Biochemist: The target is a bacterial Dabb family protein, or possibly one domain of it: MRSVFLVGALTLSGCAISAEADPVQAPHLTHSVFFELHDKDDAAVQALVEGCYEYLAPHEGIVYFSAGPRHADYQREVNDLGFDVALTIVFESTAAQDAYQVTEPHLQFIEEFNSNWASVRVFDSLAPAPTGD

The starting binder is an antibody Fv: VH: QVQLVESGAEVKKPGSSVKVSCKASGGTFNNYTFSWVRQAPGRGLEWMGRFMPVIDSTNYAQNFPGRVTITADKSTSTVYMELRSLTSDDTAVYYCARRYWTSRSEVWGQGTMVTVSS VL: AIRMTQSPSTLSASVGDRVTITCRASQTVYSRLAWYQQKPGKAPKLLIYDASKLQSGVPSRFSGSGSGTEFTLTISSLQPDDFATYYCQQARFRFGWTFGQGTRLEIK

The predicted pose of the binder on its target:
């Protein structure tokens, strides 16, 4: 149920003279995950990247999805080199991320791959939804 | 409707190769993982390998060392499997299958019979 | 590679019988186990995924159970349409797919 519209839109009766507001869009949530692996060989890195796409990409409410290995050529002082695979998901809302966290495929992904995770760092940030112009 | 249509049956000589095609229609090609599975007459199912279009990744079963190549043409939504150095043991029906996340949306081609005889 | 062993290889049964087919994996596949039905000249048909989840359109007389290395397919009351060959399949992603040898279910 959308509670965004509203209360107090009382003069609107479907007539031609209406003051209409655009629906409020929830902010997008960027969910960034950085995996450091125990076994870092190319096959293990590839398997985790493939697992991200197989298990995680199909979820509802995802606006953008990518997973891939660290780009080894970028080694400036400000580059963090302490990860092997990065996963970036932009959800249409925090509610979409909350639903994602408890899905069976998300739990299955963790079960399949977590034994090779030396560390996992998660960064969650909010941004306004893009305008459609 | 989502469909996988494979190329027609083939008769091959030992020592040659075969290339089977699998054309996908319906849905977004990049959102699926494709597998190749074969079945010799009267025998069980044998996985040959897979292809993930979104990242152009392939993986092969170890029981076909150096003999299988899986490729694709994204512009035609077609996946190919080539099996080289054929012997009579390679006589089988070759299936492509397309899976979307944890088998909830799985579709199989009709199968391609490949007969290897001298 | 993960080996999958089915038993029995052949099973004879009558319409109305309860039928059980077993599948063992050489190492854990967690719950990443599927069951397929295949009839002569046809592609395999997915019945059960994730060990126990019924695929859409599959009759409720089919059920699956198990986790780890041991799994069971049960048909609670066998129907004429159920005479076919059944395969288990592990789908633990990094190991590709491995099918069991198959169980041929015959009418007694």

Where does it sit?

Structural biologist: On a mostly helical, acidic patch spanning target Q46 to P58 and E104 to F113. Every structure and change in binding here is a prediction, not a measurement. Numbering is sequential along each chain; I label antibody residues heavy or light, and the rest are the target's.

Biochemist: Should light R to M at position 32, R to H at 92 and F to E at 93 go into affinity maturation together?

Structural biologist: No; they are predicted to undermine binding severely. Initially, light R32 hydrogen-bonds to target Y55, light R92 forms a salt bridge with E112, and light F93 rests against E50, G51, E54 and Y55. The variant cannot be placed reliably. Removing two positive charges and adding a negative one probably suits this acidic surface poorly.

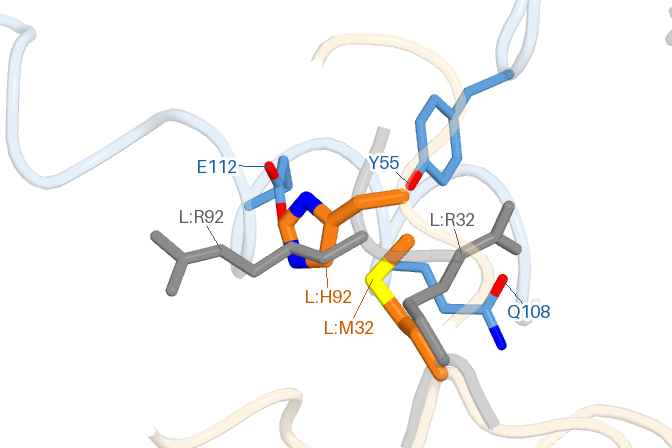
Light R to M at position 32 and R to H at 92 are overlaid on the earlier pose, with old side chains gray, new ones orange and target Y55, Q108 and E112 blue. Each close-up shows one of several predicted models, with close polar atoms joined by dashes; the text goes by what most predictions agree on, which may be fewer bonds.

Biochemist: Would light F to H at position 93 alone compromise the hold?

Structural biologist: Yes, the predicted hold weakens. Histidine is smaller and more polar, so it may replace phenylalanine's packing around target G51 and Y55 poorly, though the new pose is too uncertain to tell.

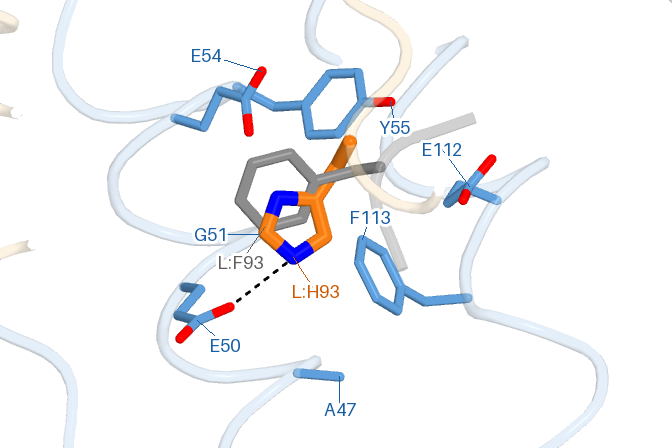
Light F to H at position 93 is shown with target E50, G51, E54 and Y55.

Biochemist: Is heavy T to L at position 33, with light F to Q at 93, deleterious?

Structural biologist: Yes, strongly so in the prediction. Leucine cannot make heavy T33's hydrogen bond to target E54, and glutamine lacks light F93's aromatic ring. No dependable pose emerges, and either substitution could be responsible.

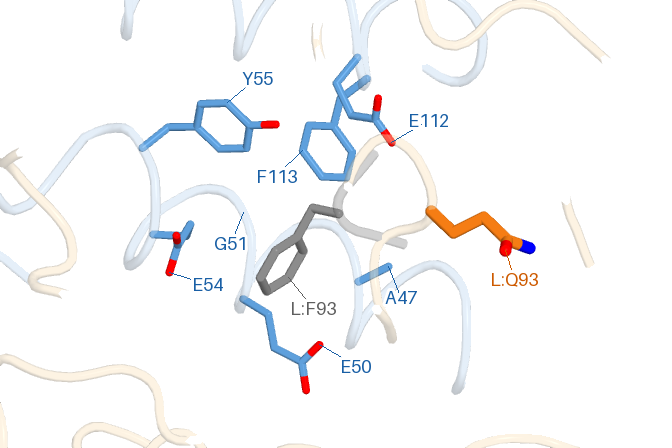
Light F to Q at position 93 is overlaid on the earlier pose near target E50, G51, E54 and Y55.

Biochemist: Up, down or flat: how does heavy T to N at position 102 affect binding?

Structural biologist: Predicted binding goes up, making this design the incumbent, our best so far. In CDR-H3, threonine only grazes target Y55. Asparagine packs against E54 and Y55 and makes backbone hydrogen bonds with E54, while heavy R99 gains a salt bridge to that glutamate. The loop seems better seated.

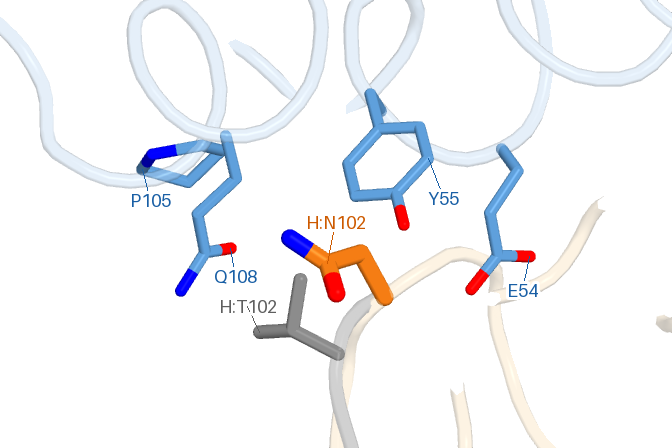
Heavy T to N at position 102 appears with target E54, Y55, P105 and Q108.

Biochemist: Should heavy R to K at position 99 go forward?

Structural biologist: No; it lowers computed affinity. The new salt bridge to target E54 disappears, and lysine finds no lasting contact. Since the charge is conserved, arginine's reach and forked tip probably matter.

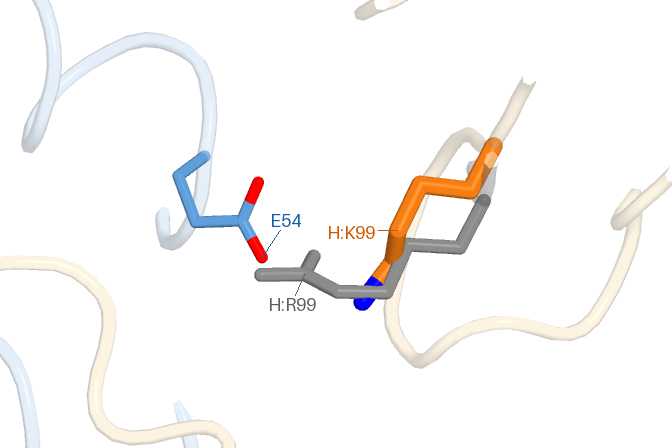
Heavy R to K at position 99 is drawn beside target E54.

Biochemist: Would heavy R to I at position 99, with light Y to F at 30 and A to V at 91, loosen the hold?

Structural biologist: Yes, the modelled hold loosens greatly. Isoleucine cannot form the salt bridge with target E54, and phenylalanine lacks the hydroxyl for light Y30's hydrogen bond to the E111 backbone. Light A91 only brushes Y55 beforehand. The variant has no trustworthy pose, so those losses are only plausible causes.

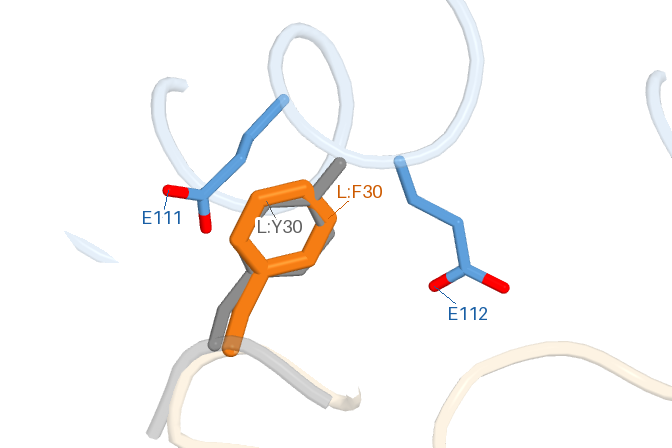
Light Y to F at position 30 is overlaid on the earlier pose beside target E111 and E112.

Biochemist: Is light F to H at position 93 deleterious in the present incumbent?

Structural biologist: Yes, the predicted loss is large. Phenylalanine lies against target E50, E54 and Y55, with a backbone hydrogen bond to E112. Histidine engages only E50, and light R94 stops packing against E112. A new hydrogen bond to E50 apparently cannot replace that broad contact.

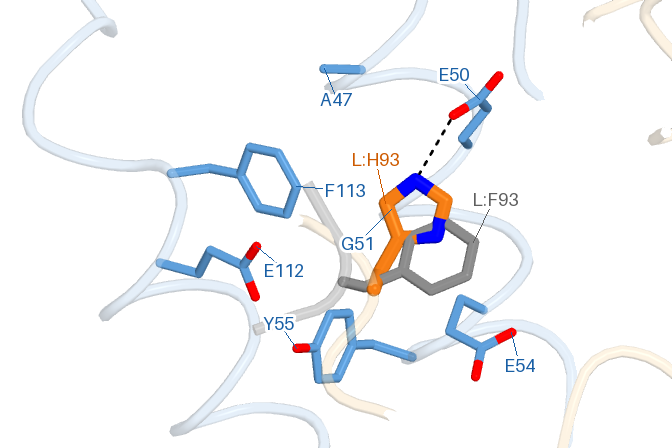
Light F to H at position 93 appears among target E50, E54, Y55 and E112.

Biochemist: Up, down or flat for light S to N at position 31?

Structural biologist: Up, by prediction, and it joins the incumbent. This CDR-L1 serine has no stable contact, whereas asparagine hydrogen-bonds to target E104 and Q108. Its longer side chain probably spans a gap that serine cannot.

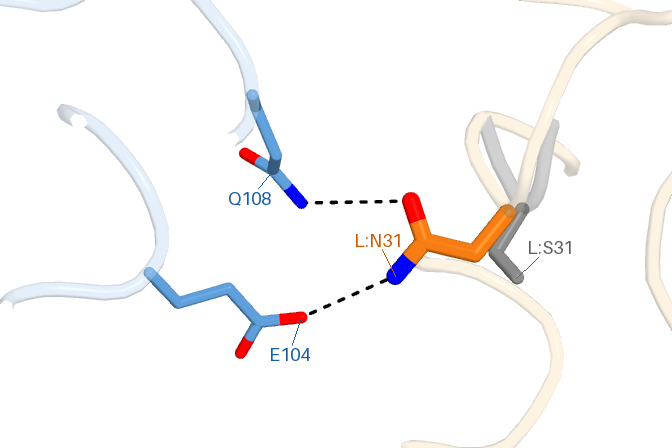
Light S to N at position 31 is shown with target E104 and Q108.

Biochemist: Should light R to P at position 94 go into the maturation round?

Structural biologist: Not in this design; predicted binding falls sharply. Arginine in CDR-L3 touches target E112 and F113 and makes a backbone hydrogen bond to E112. Proline, lacking a backbone NH, keeps only the E112 packing. Light R32 and R92 gain salt bridges, but light R32 leaves Q108, so the contacts give no simple explanation.

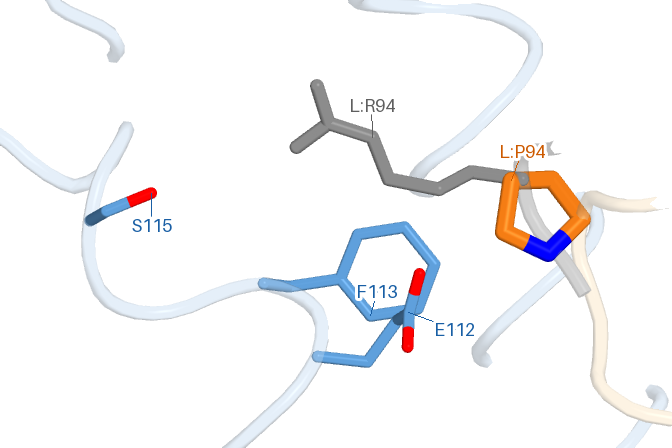
Light R to P at position 94 is drawn with target E112, F113 and S115.

Biochemist: Would heavy W to Y at position 101, with light A to Y at 91 and F to P at 95, compromise the hold?

Structural biologist: Yes, badly, in the model. Heavy Y101 retains tryptophan's contacts with target Y53, A57 and P58 but loses E54. Neither light position holds a contact before or after. The pose shifts, and despite some new contacts, heavy R99 loses its salt bridge and heavy S57 and T58 leave Q46. Proline might distort CDR-L3, but its effect isn't isolated.

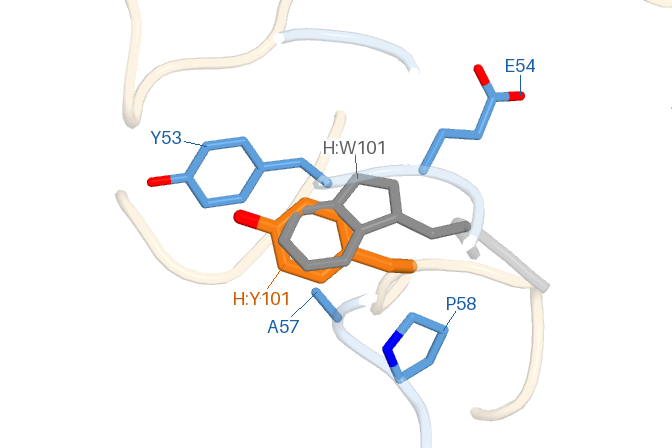
Heavy W to Y at position 101 appears with target Y53, E54, A57 and P58.

Biochemist: Is it deleterious to combine heavy T to V at position 33 and W to Y at 101 with light A to Y at 91?

Structural biologist: No; it is predicted to be advantageous, and all three enter the incumbent. Heavy Y101 now keeps all of tryptophan's partners, including target E54. Heavy position 33 still only skims E54, and light Y91 makes no persistent contact, leaving the gain unexplained. Both tyrosines also occur in the previous design, so the difference lies in adding heavy V33, retaining light F95, or both.

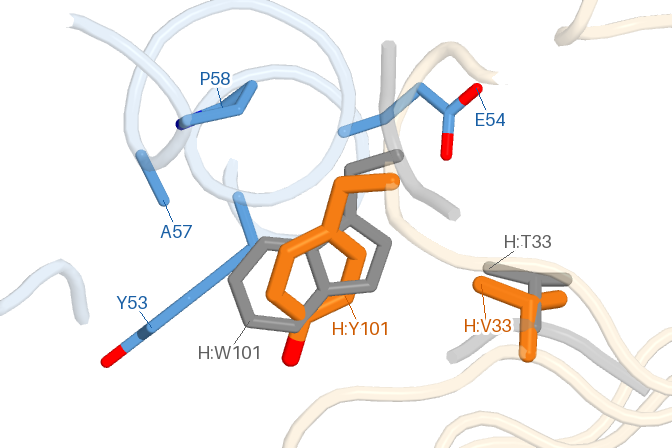
Heavy W to Y at position 101 and T to V at 33 are shown with target Y53, E54, A57 and P58.

Biochemist: Up, down or flat for light R to P at position 94 in this background?

Structural biologist: About flat in predicted binding, so the incumbent keeps arginine. The backbone hydrogen bond to target E112 goes again, but proline now nestles against A47 and F113 as well as E112, and light F93 gains a backbone hydrogen bond to Y55. Those may compensate; proline's cost seems to depend on its surroundings.

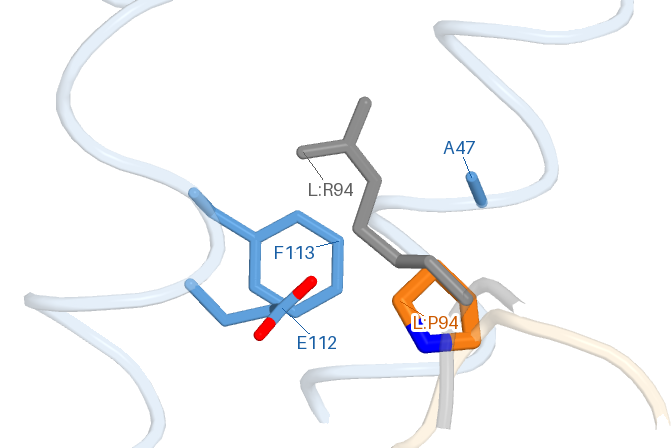
Light R to P at position 94 appears beside target A47, E112 and F113.

Biochemist: Should light N to F at position 31 go forward?

Structural biologist: No; it is expected to weaken binding. Asparagine now touches target E104 and Q108 only faintly, but phenylalanine holds neither, and heavy N102 loses a backbone hydrogen bond to E54. A bulky hydrophobic ring probably fits this polar spot poorly.

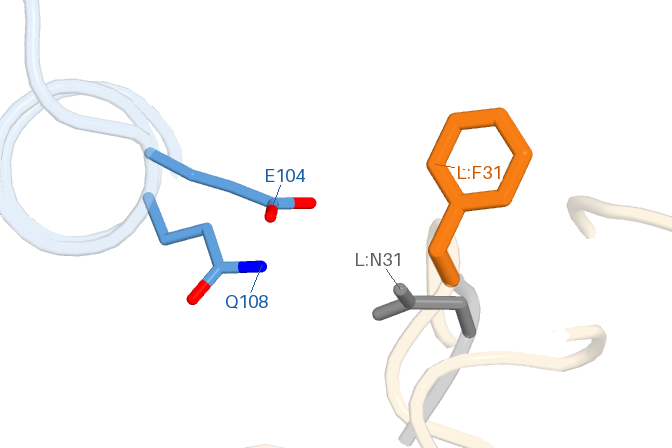
Light N to F at position 31 is drawn with target E104 and Q108.

Biochemist: Would heavy I to D at position 55 compromise the hold?

Structural biologist: Yes, the computed hold is far weaker. This CDR-H2 isoleucine lies against target V49, E50 and Y53. Aspartate gives up that packing and puts a negative charge beside E50, probably adding repulsion.

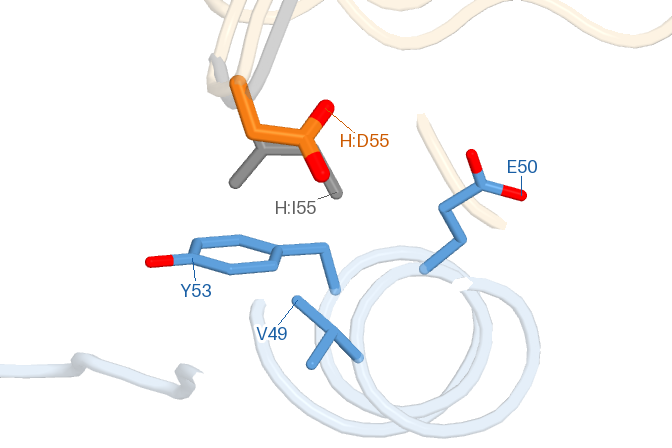
Heavy I to D at position 55 is shown with target V49, E50 and Y53.

Biochemist: Are heavy N to D at position 59 and N to S at 102, with light K to F at 53, deleterious?

Structural biologist: Yes, predicted affinity drops. Heavy position 59 loses its hydrogen bond to target E50, and light position 53 its salt bridge to E104. Heavy S102 preserves the backbone hydrogen bonds with E54 but not asparagine's packing. New contacts elsewhere apparently fall short, and I can't apportion the loss among the substitutions.

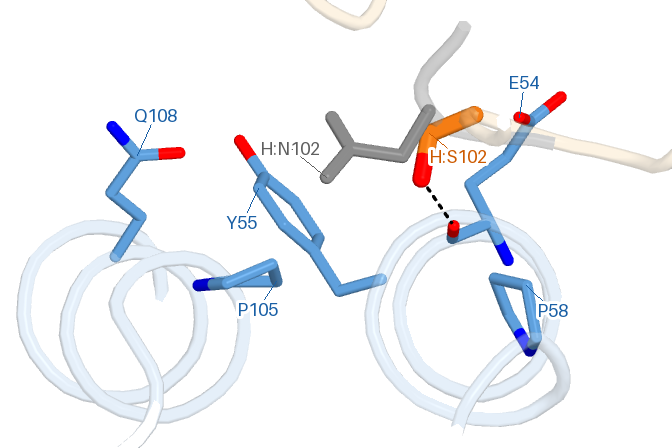
Heavy N to S at position 102 appears with target E54, Y55 and P58.

Biochemist: Up, down or flat for heavy V to I at position 33 with heavy P to V at 53?

Structural biologist: Up in the prediction, and both are carried forward. Isoleucine, like valine, only grazes target E54, and heavy position 53 has no firm contact either way. Neighbouring heavy M52 gains packing against Y53, so CDR-H2 may settle better, though neither substitution can claim that alone.

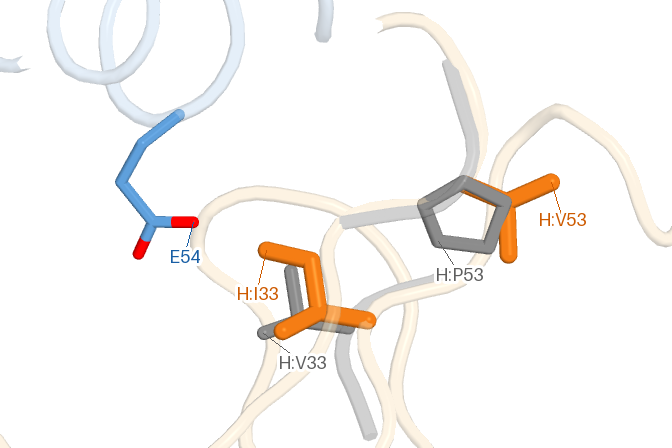
Heavy V to I at position 33 and P to V at 53 are drawn with target E54.

Biochemist: Which design is best overall?

Structural biologist: That last one: VH: QVQLVESGAEVKKPGSSVKVSCKASGGTFNNYIFSWVRQAPGRGLEWMGRFMVVIDSTNYAQNFPGRVTITADKSTSTVYMELRSLTSDDTAVYYCARRYYNSRSEVWGQGTMVTVSS VL: AIRMTQSPSTLSASVGDRVTITCRASQTVYNRLAWYQQKPGKAPKLLIYDASKLQSGVPSRFSGSGSGTEFTLTISSLQPDDFATYYCQQYRFRFGWTFGQGTRLEIK

It differs from the start by heavy I33, V53, Y101 and N102, and light N31 and Y91. It is predicted to bind far better, with a confidently modelled interface.

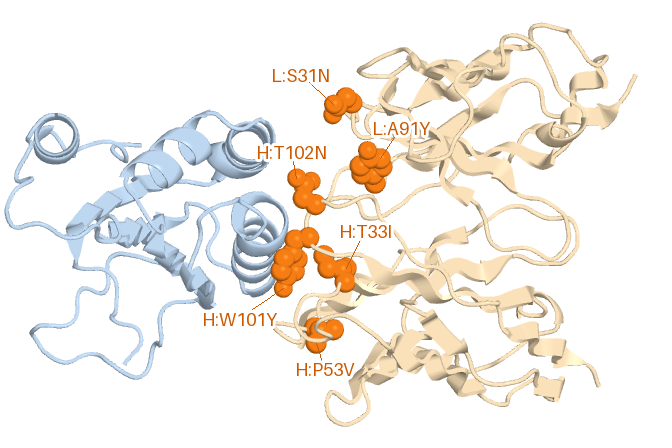
The final complex shows the target in pale blue and the binder in pale orange, with side chains that differ from the start as orange spheres.

Biochemist: So what does this target want from a binder?

Structural biologist: The predictions favor positive charges and hydrogen-bond donors facing its glutamates: heavy R50, S57 and N59 at target E50, heavy R99 and the heavy N102 backbone at E54, and light R92 at E112. Asparagine is the preferred choice tried at light 31, near E104 and Q108.

They also favor hydrophobic and aromatic packing, with heavy M52, V54 and I55 around target Y53, heavy Y100 and Y101 at P58, and light F93 across E50, E54 and Y55.

They argue against acidic side chains near target E50, polar replacements for light F93, lysine at heavy 99 and phenylalanine at light 31. Proline in CDR-L3 is risky, with designs carrying it at best neutral, so judge each substitution in the background where it will be used.